User: A phenylalanine on a helix of the target, a bacterial RES domain-containing protein, lies among several side chains of a 72-residue minibinder. Here are the sequences.

Target: MQVYRVAARPFADDLSGEGARLYGGRWNPQGLPVLYTAESLPLAILETLVNIPPDFLGSPLFCRVTLSIPDDTRFAIVSPDELPADWQAYPPPVELTEIGKRWLTQKETVGLKVPSTVAGGEGWNLLFNPRHPEFDQIKLETAAPFVFDARLLRRQQESVI

Starting binder: DEEEEIKEELKELEQDMEEFKKKSGSPRVQELVKSFLHYLGQLLNSKPSPETKREFFKELQKIFEKFLKENQ

Structure prediction before any mutation:
């Protein structure tokens, strides 16, 4: 099966999860690497769009990345029903990083399926643990330059003015 | 050494961004600077070649310079 990322161009082929280790993420504390992906390219694009300033969107900073994983890859699943009511908030509630920390340290599965905040909870983000023995099964298929649609830039600039 | 030159340029921009962040109370400026610092931090001591780092650094500089002009 295929999973997707939008990544900064210098790091498009870096599957180490180093960015998440350095800065933390919605589902991981600082110090623990995680590779964040989305189940579809449109979802990966939306995840990037909501997390970067509009000033970055028109520049050739990004690649779209397609990864392949075995169809039998094991995932733990986080149901939205199991999350605190404010799980979609920004900044995220600390309970989310505790869930991710337990998954990362227990190493029972290489993957974790988590609900995405950007599609009303309907889409999945697929997290991978770089320290899990099965992580080597994840392969880079393509990394290609990506620039956001110009209509997205005009709308965001108008709302800031 | 090309690698050392890029590191110095990245650190200089990082310092400029930190100073700019301190002087501004604007939430938009704070968020923009946070994103710059994020990418600059990833470039320091990273695996990409000096040429790749320089190309990306130049794009970051263009964004910052445009922002300064527009938010004079």

How do the two meet?

Advisor: That residue is target F56, contacted by the binder's second and third helices. The binder also reaches target Y23 and a loop carrying target P10 and F11. All structures here are computed, and the binding outcomes are derived from them, not measured.

User: Does the binder edit Y39M match, exceed or fall short of the starting design's binding?

Advisor: It is predicted to fall short. Binder Y39, in the second helix, rests against target A8 and F56. Methionine keeps target F56 and reaches F62, but leaves A8. A flexible chain probably fills this space less well than a flat ring.

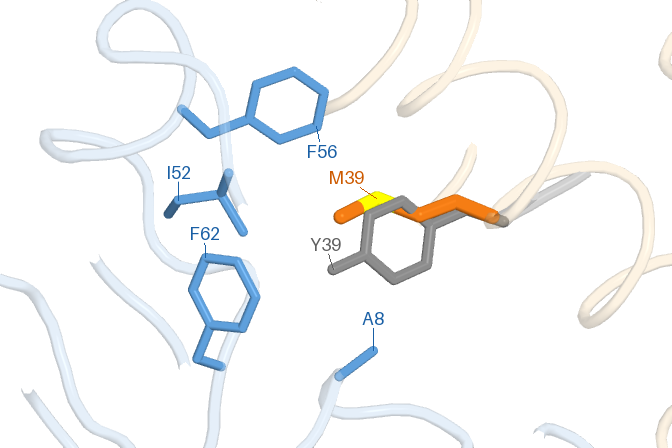
Y39M near target A8, I52, F56 and F62, with the old side chain gray, the new one orange and target residues blue. These views use one predicted model apiece and draw its polar contacts as dashes; some don't hold up in repeat predictions, and the text doesn't count them.

User: Would I63F raise or lower binding relative to the start?

Advisor: Lower it sharply, by the prediction. Binder I63, in the third helix, sits against target D55, F56, S59 and L61. The variant has no reliable bound arrangement, so crowding by the larger ring is only a guess.

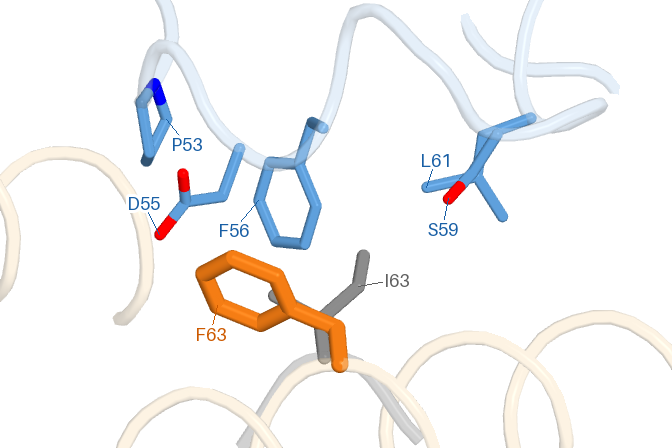
I63F with target P53, D55, F56, S59 and L61.

User: What is the call on E59D?

Advisor: Keep it; predicted binding improves, making this the current lead. Binder E59, in the third helix, lies against target P60 and L61. Aspartate trades those contacts for a salt bridge with target R9, which binder F56 now touches too. The shorter side chain seems to place the same charge better.

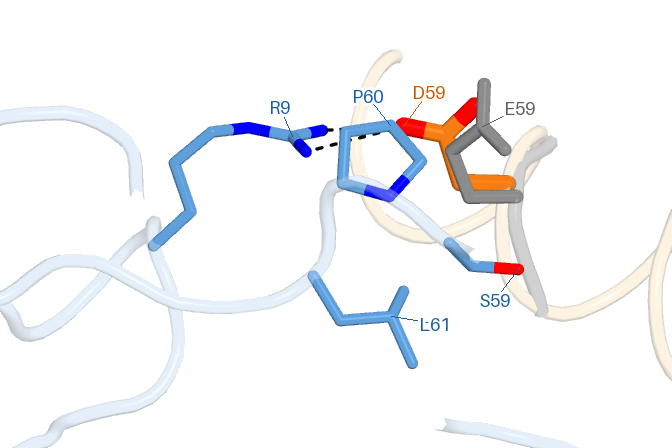
E59D beside target R9, S59, P60 and L61.

User: Does adding E31R make it bind more or less avidly?

Advisor: Less avidly, in the model. Binder E31, in the second helix, leans on target P53, whereas arginine only grazes P53 and P54. That small change in contact does not clearly explain the drop.

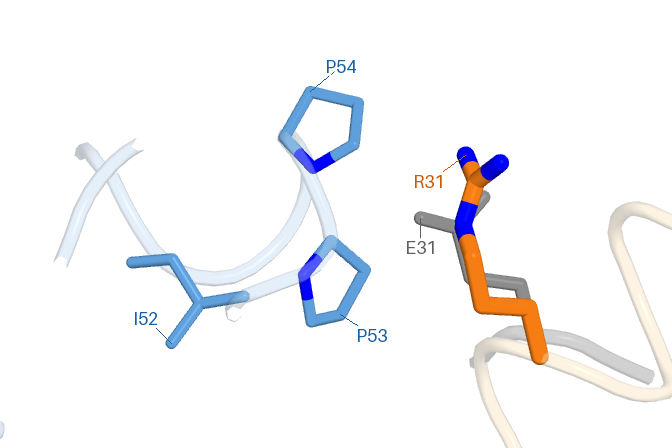
E31R near target I52, P53 and P54.

User: Would L32Y tighten or loosen the grip?

Advisor: The predicted grip loosens greatly. Binder L32, in the second helix, meets target P53, D55 and F56, as does tyrosine. Elsewhere, binder Y39 gains target F62, but binder E70 comes close to target D55, pairing two negative charges. The bulkier ring may shift how the binder sits.

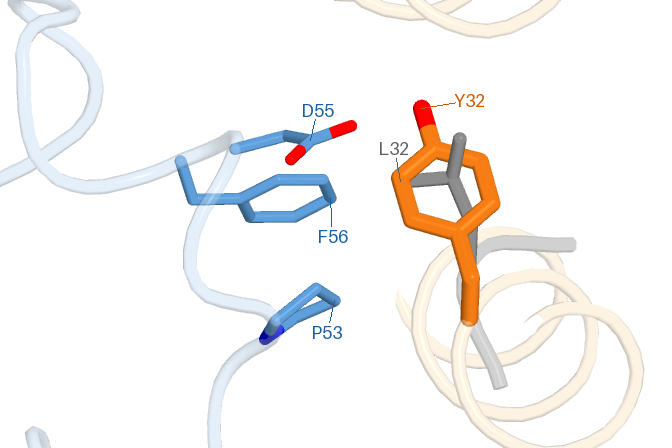
L32Y against target P53, D55 and F56.

User: How does H38I compare with the current lead?

Advisor: It falls far short in predicted binding. Binder H38, in the second helix, lies against target Y23 and makes a backbone hydrogen bond with it. With isoleucine, no dependable complex emerges. Histidine's flat, polar ring plausibly suits the tyrosine better than a branched hydrocarbon.

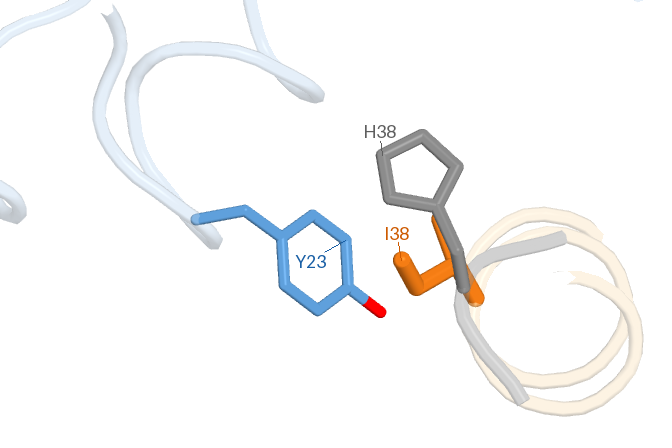
H38I next to target Y23.

User: With D59 in place, would I63F raise or lower binding?

Advisor: A steep fall is expected. Isoleucine's fit against target D55, F56, S59 and L61 again gives way to an uncertain placement of the binder. Both results suggest that hydrophobicity alone is not enough here and shape matters.

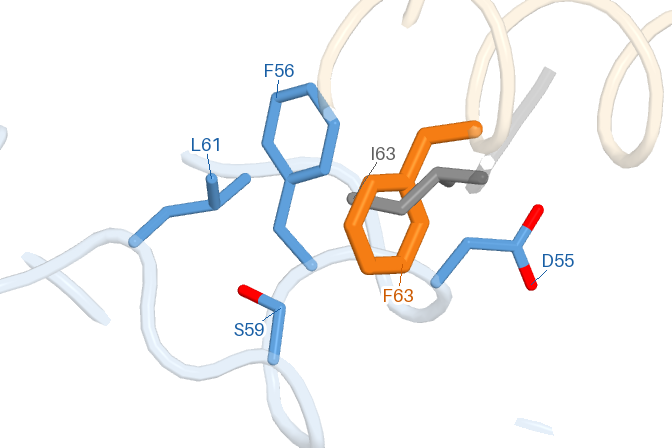
I63F among target D55, F56, S59 and L61.

User: Keep or cut Q42D?

Advisor: Cut; computed binding is far worse. Binder Q42, in the second helix, touches target F11 and Y23 and has a backbone hydrogen bond with Y23. Aspartate keeps F11 and hydrogen-bonds to Y23 differently, without nestling against it. A short, charged group probably suits these aromatic neighbors less than a neutral amide.

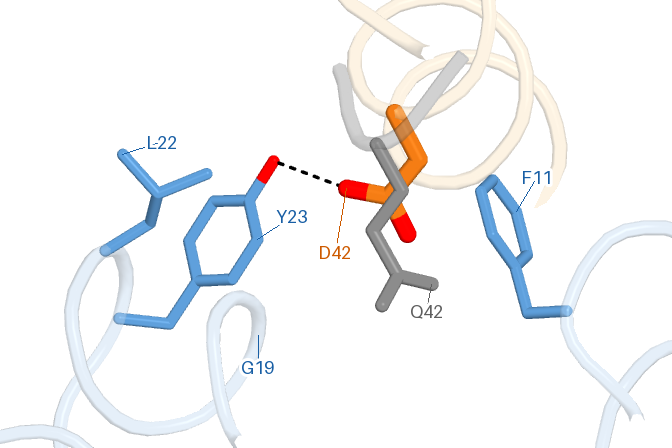
Q42D with target F11, G19, L22 and Y23.

User: Is Y39M on the current lead a more or less avid binder?

Advisor: Much less avid, as modelled. Methionine again swaps target A8 for F62 while holding F56. Binder E70 also approaches target D55, and their repulsion may add to the cost.

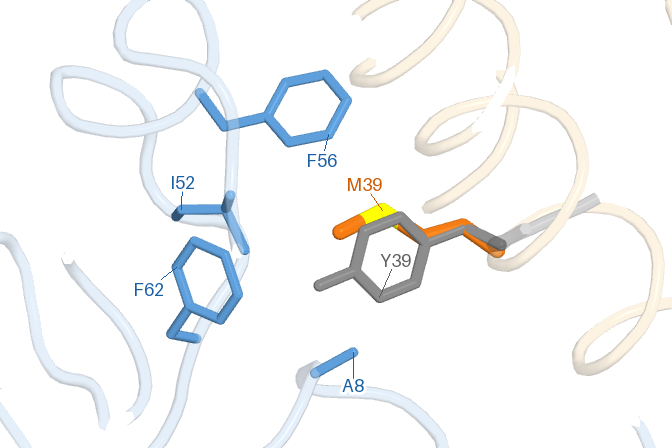
Y39M amid target A8, I52, F56 and F62.

User: Does E14M make the hold tighter or looser?

Advisor: Tighter, the prediction says, so E14M/E59D becomes the current lead. Binder position 14 is in the first helix, where neither residue has a lasting target contact. Elsewhere, binder L32 loses touch with target F56. The contacts do not explain the gain, though methionine might influence the binder's own packing.

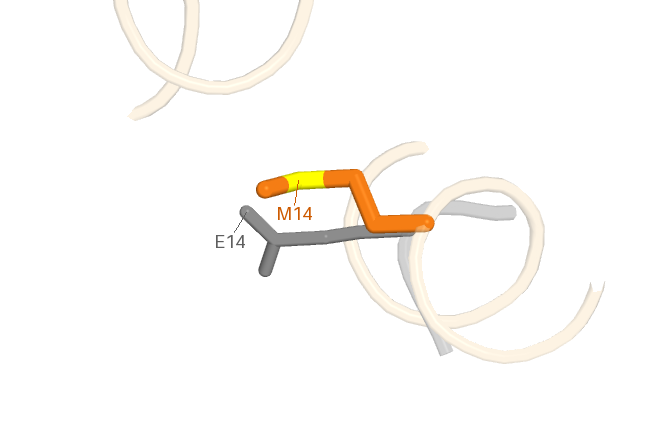
E14M, with no target residue close enough to draw.

User: Does L32Y on this new lead retain, exceed or fall short of its binding?

Advisor: It is expected to fall short. Tyrosine keeps leucine's contacts with target P53 and D55 and adds a hydrogen bond to D55, while binder Y39 gains target F62. However, binder R28 loses its salt bridge to target D55, and binder E70 draws near that aspartate. Binder S35 also leaves target F56, and binder I63 leaves target S59. The new bond apparently cannot repay the disruption.

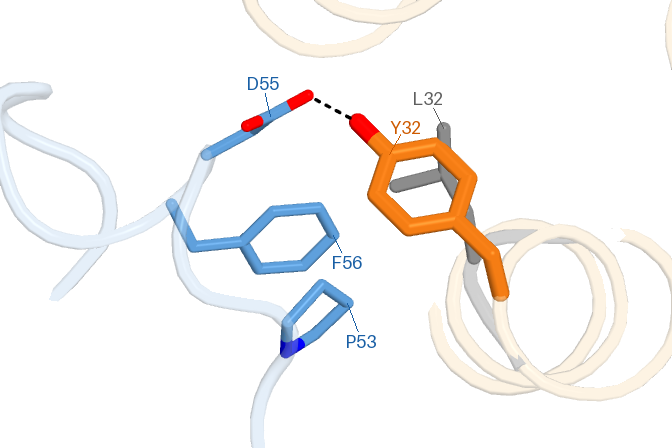
L32Y beside target P53, D55 and F56.

User: Should binding go up or down with L43V?

Advisor: Down substantially, according to the model. Binder L43, in the second helix, covers target P10 and F11, which valine scarcely reaches. Binder P48 also loses target F11, and binder Q42 loses its backbone hydrogen bond with target Y23. Leucine's extra length likely keeps this hydrophobic patch seated.

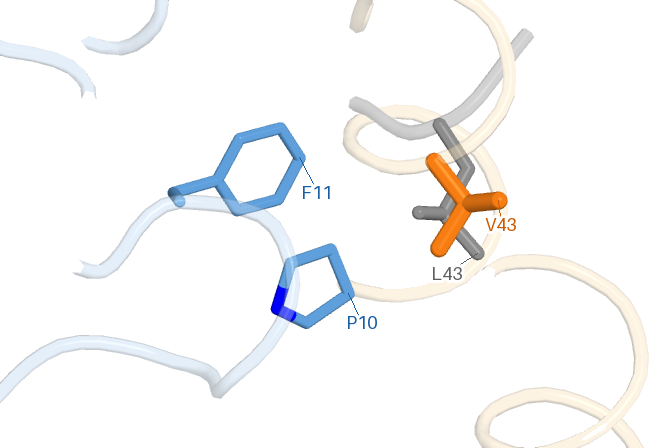
L43V facing target P10 and F11.

User: Your verdict on N45A?

Advisor: Cut; predicted binding worsens. Binder N45, in the loop after the second helix, makes no consistent target contact, and alanine merely brushes target L22. The contacts offer no clear cause, although asparagine often supports turns.

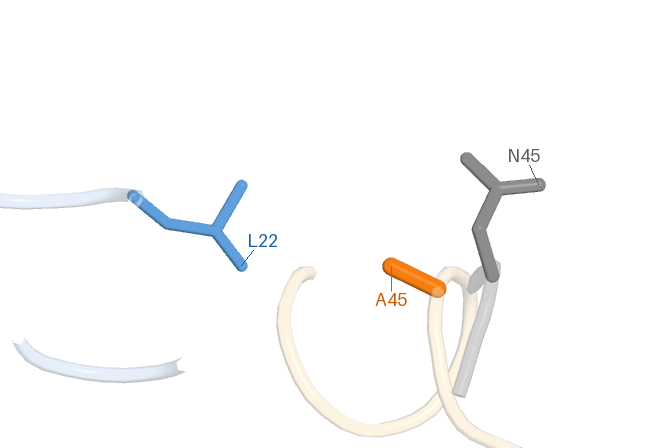
N45A near target L22.

User: With M14 present, does Q42D bind less or more avidly?

Advisor: Less avidly, as computed. Aspartate still touches target F11, but a different hydrogen bond to target Y23 replaces glutamine's backbone one. Binder H38 also loses its backbone bond with that tyrosine, suggesting that the two positions work together.

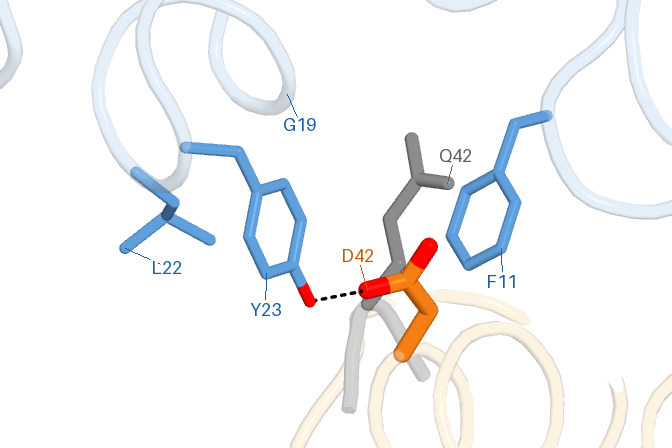
Q42D alongside target F11, G19, L22 and Y23.

User: Would Y39M tighten or loosen the current lead's grip?

Advisor: Loosen it, in the prediction. Methionine once more keeps target F56 and exchanges A8 for F62. Binder F56 loses target A8, binder L60 loses target F56, and binder Q42 loses its backbone bond with target Y23. The tyrosine ring seems to support its neighbors' packing too.

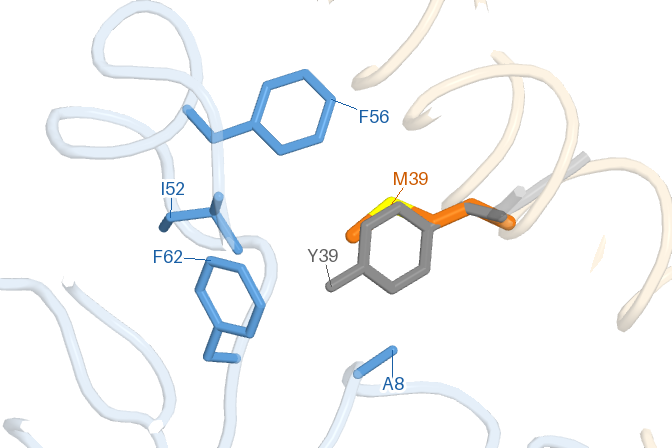
Y39M with target A8, I52, F56 and F62.

User: Does E31R match, beat or trail the current lead?

Advisor: It roughly matches it in predicted binding, and the lead stays. Neither glutamate nor arginine holds a steady target contact here, though binder Y39 gains target F62. Glutamate no longer rests on target P53 in this lead, which may be why replacing it now matters little.

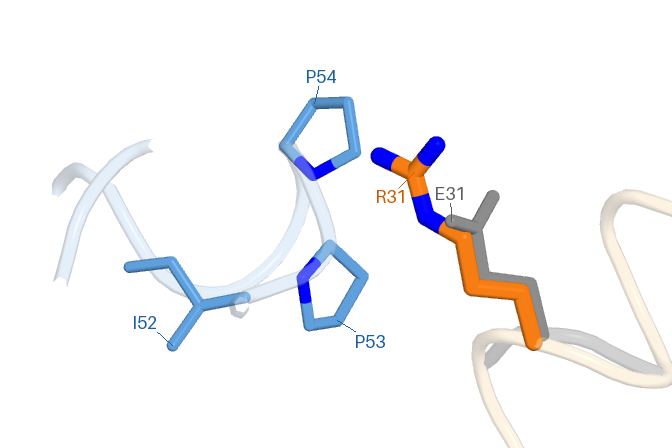
E31R close to target I52, P53 and P54.

User: Which design comes out best, and what does this target want?

Advisor: The best is E14M/E59D, predicted to bind far better than the start, with a confidently modelled interface.

Its sequence: DEEEEIKEELKELMQDMEEFKKKSGSPRVQELVKSFLHYLGQLLNSKPSPETKREFFKDLQKIFEKFLKENQ

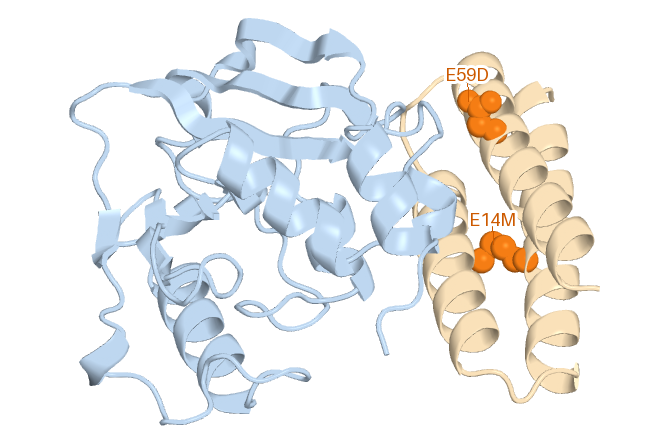
The whole final complex, with the target pale blue, the binder pale orange and side chains that differ from the start as orange spheres.

The predictions favor closely fitted nonpolar contacts: binder Y39's ring against target A8 and F56, compact I63 against target F56 and L61, L32 against target P53, and L43 reaching target P10 and F11. Binder F36, F56 and L60 add to this packing, though no variant replaces them.

Around that core, they favor polar binder H38 and Q42 at target Y23, and a short acid, D59, opposite target R9. Binder R28 pairs with target D55. Binder M14 and N45 are preferred for reasons the contacts leave open.

They disfavor aromatic bulk at binder positions 32 and 63, methionine at 39, isoleucine at 38, and shortening to aspartate at 42 or valine at 43. Arginine at 31 brings no predicted benefit, and shifts that bring binder E70 toward target D55 accompany weaker predicted binding.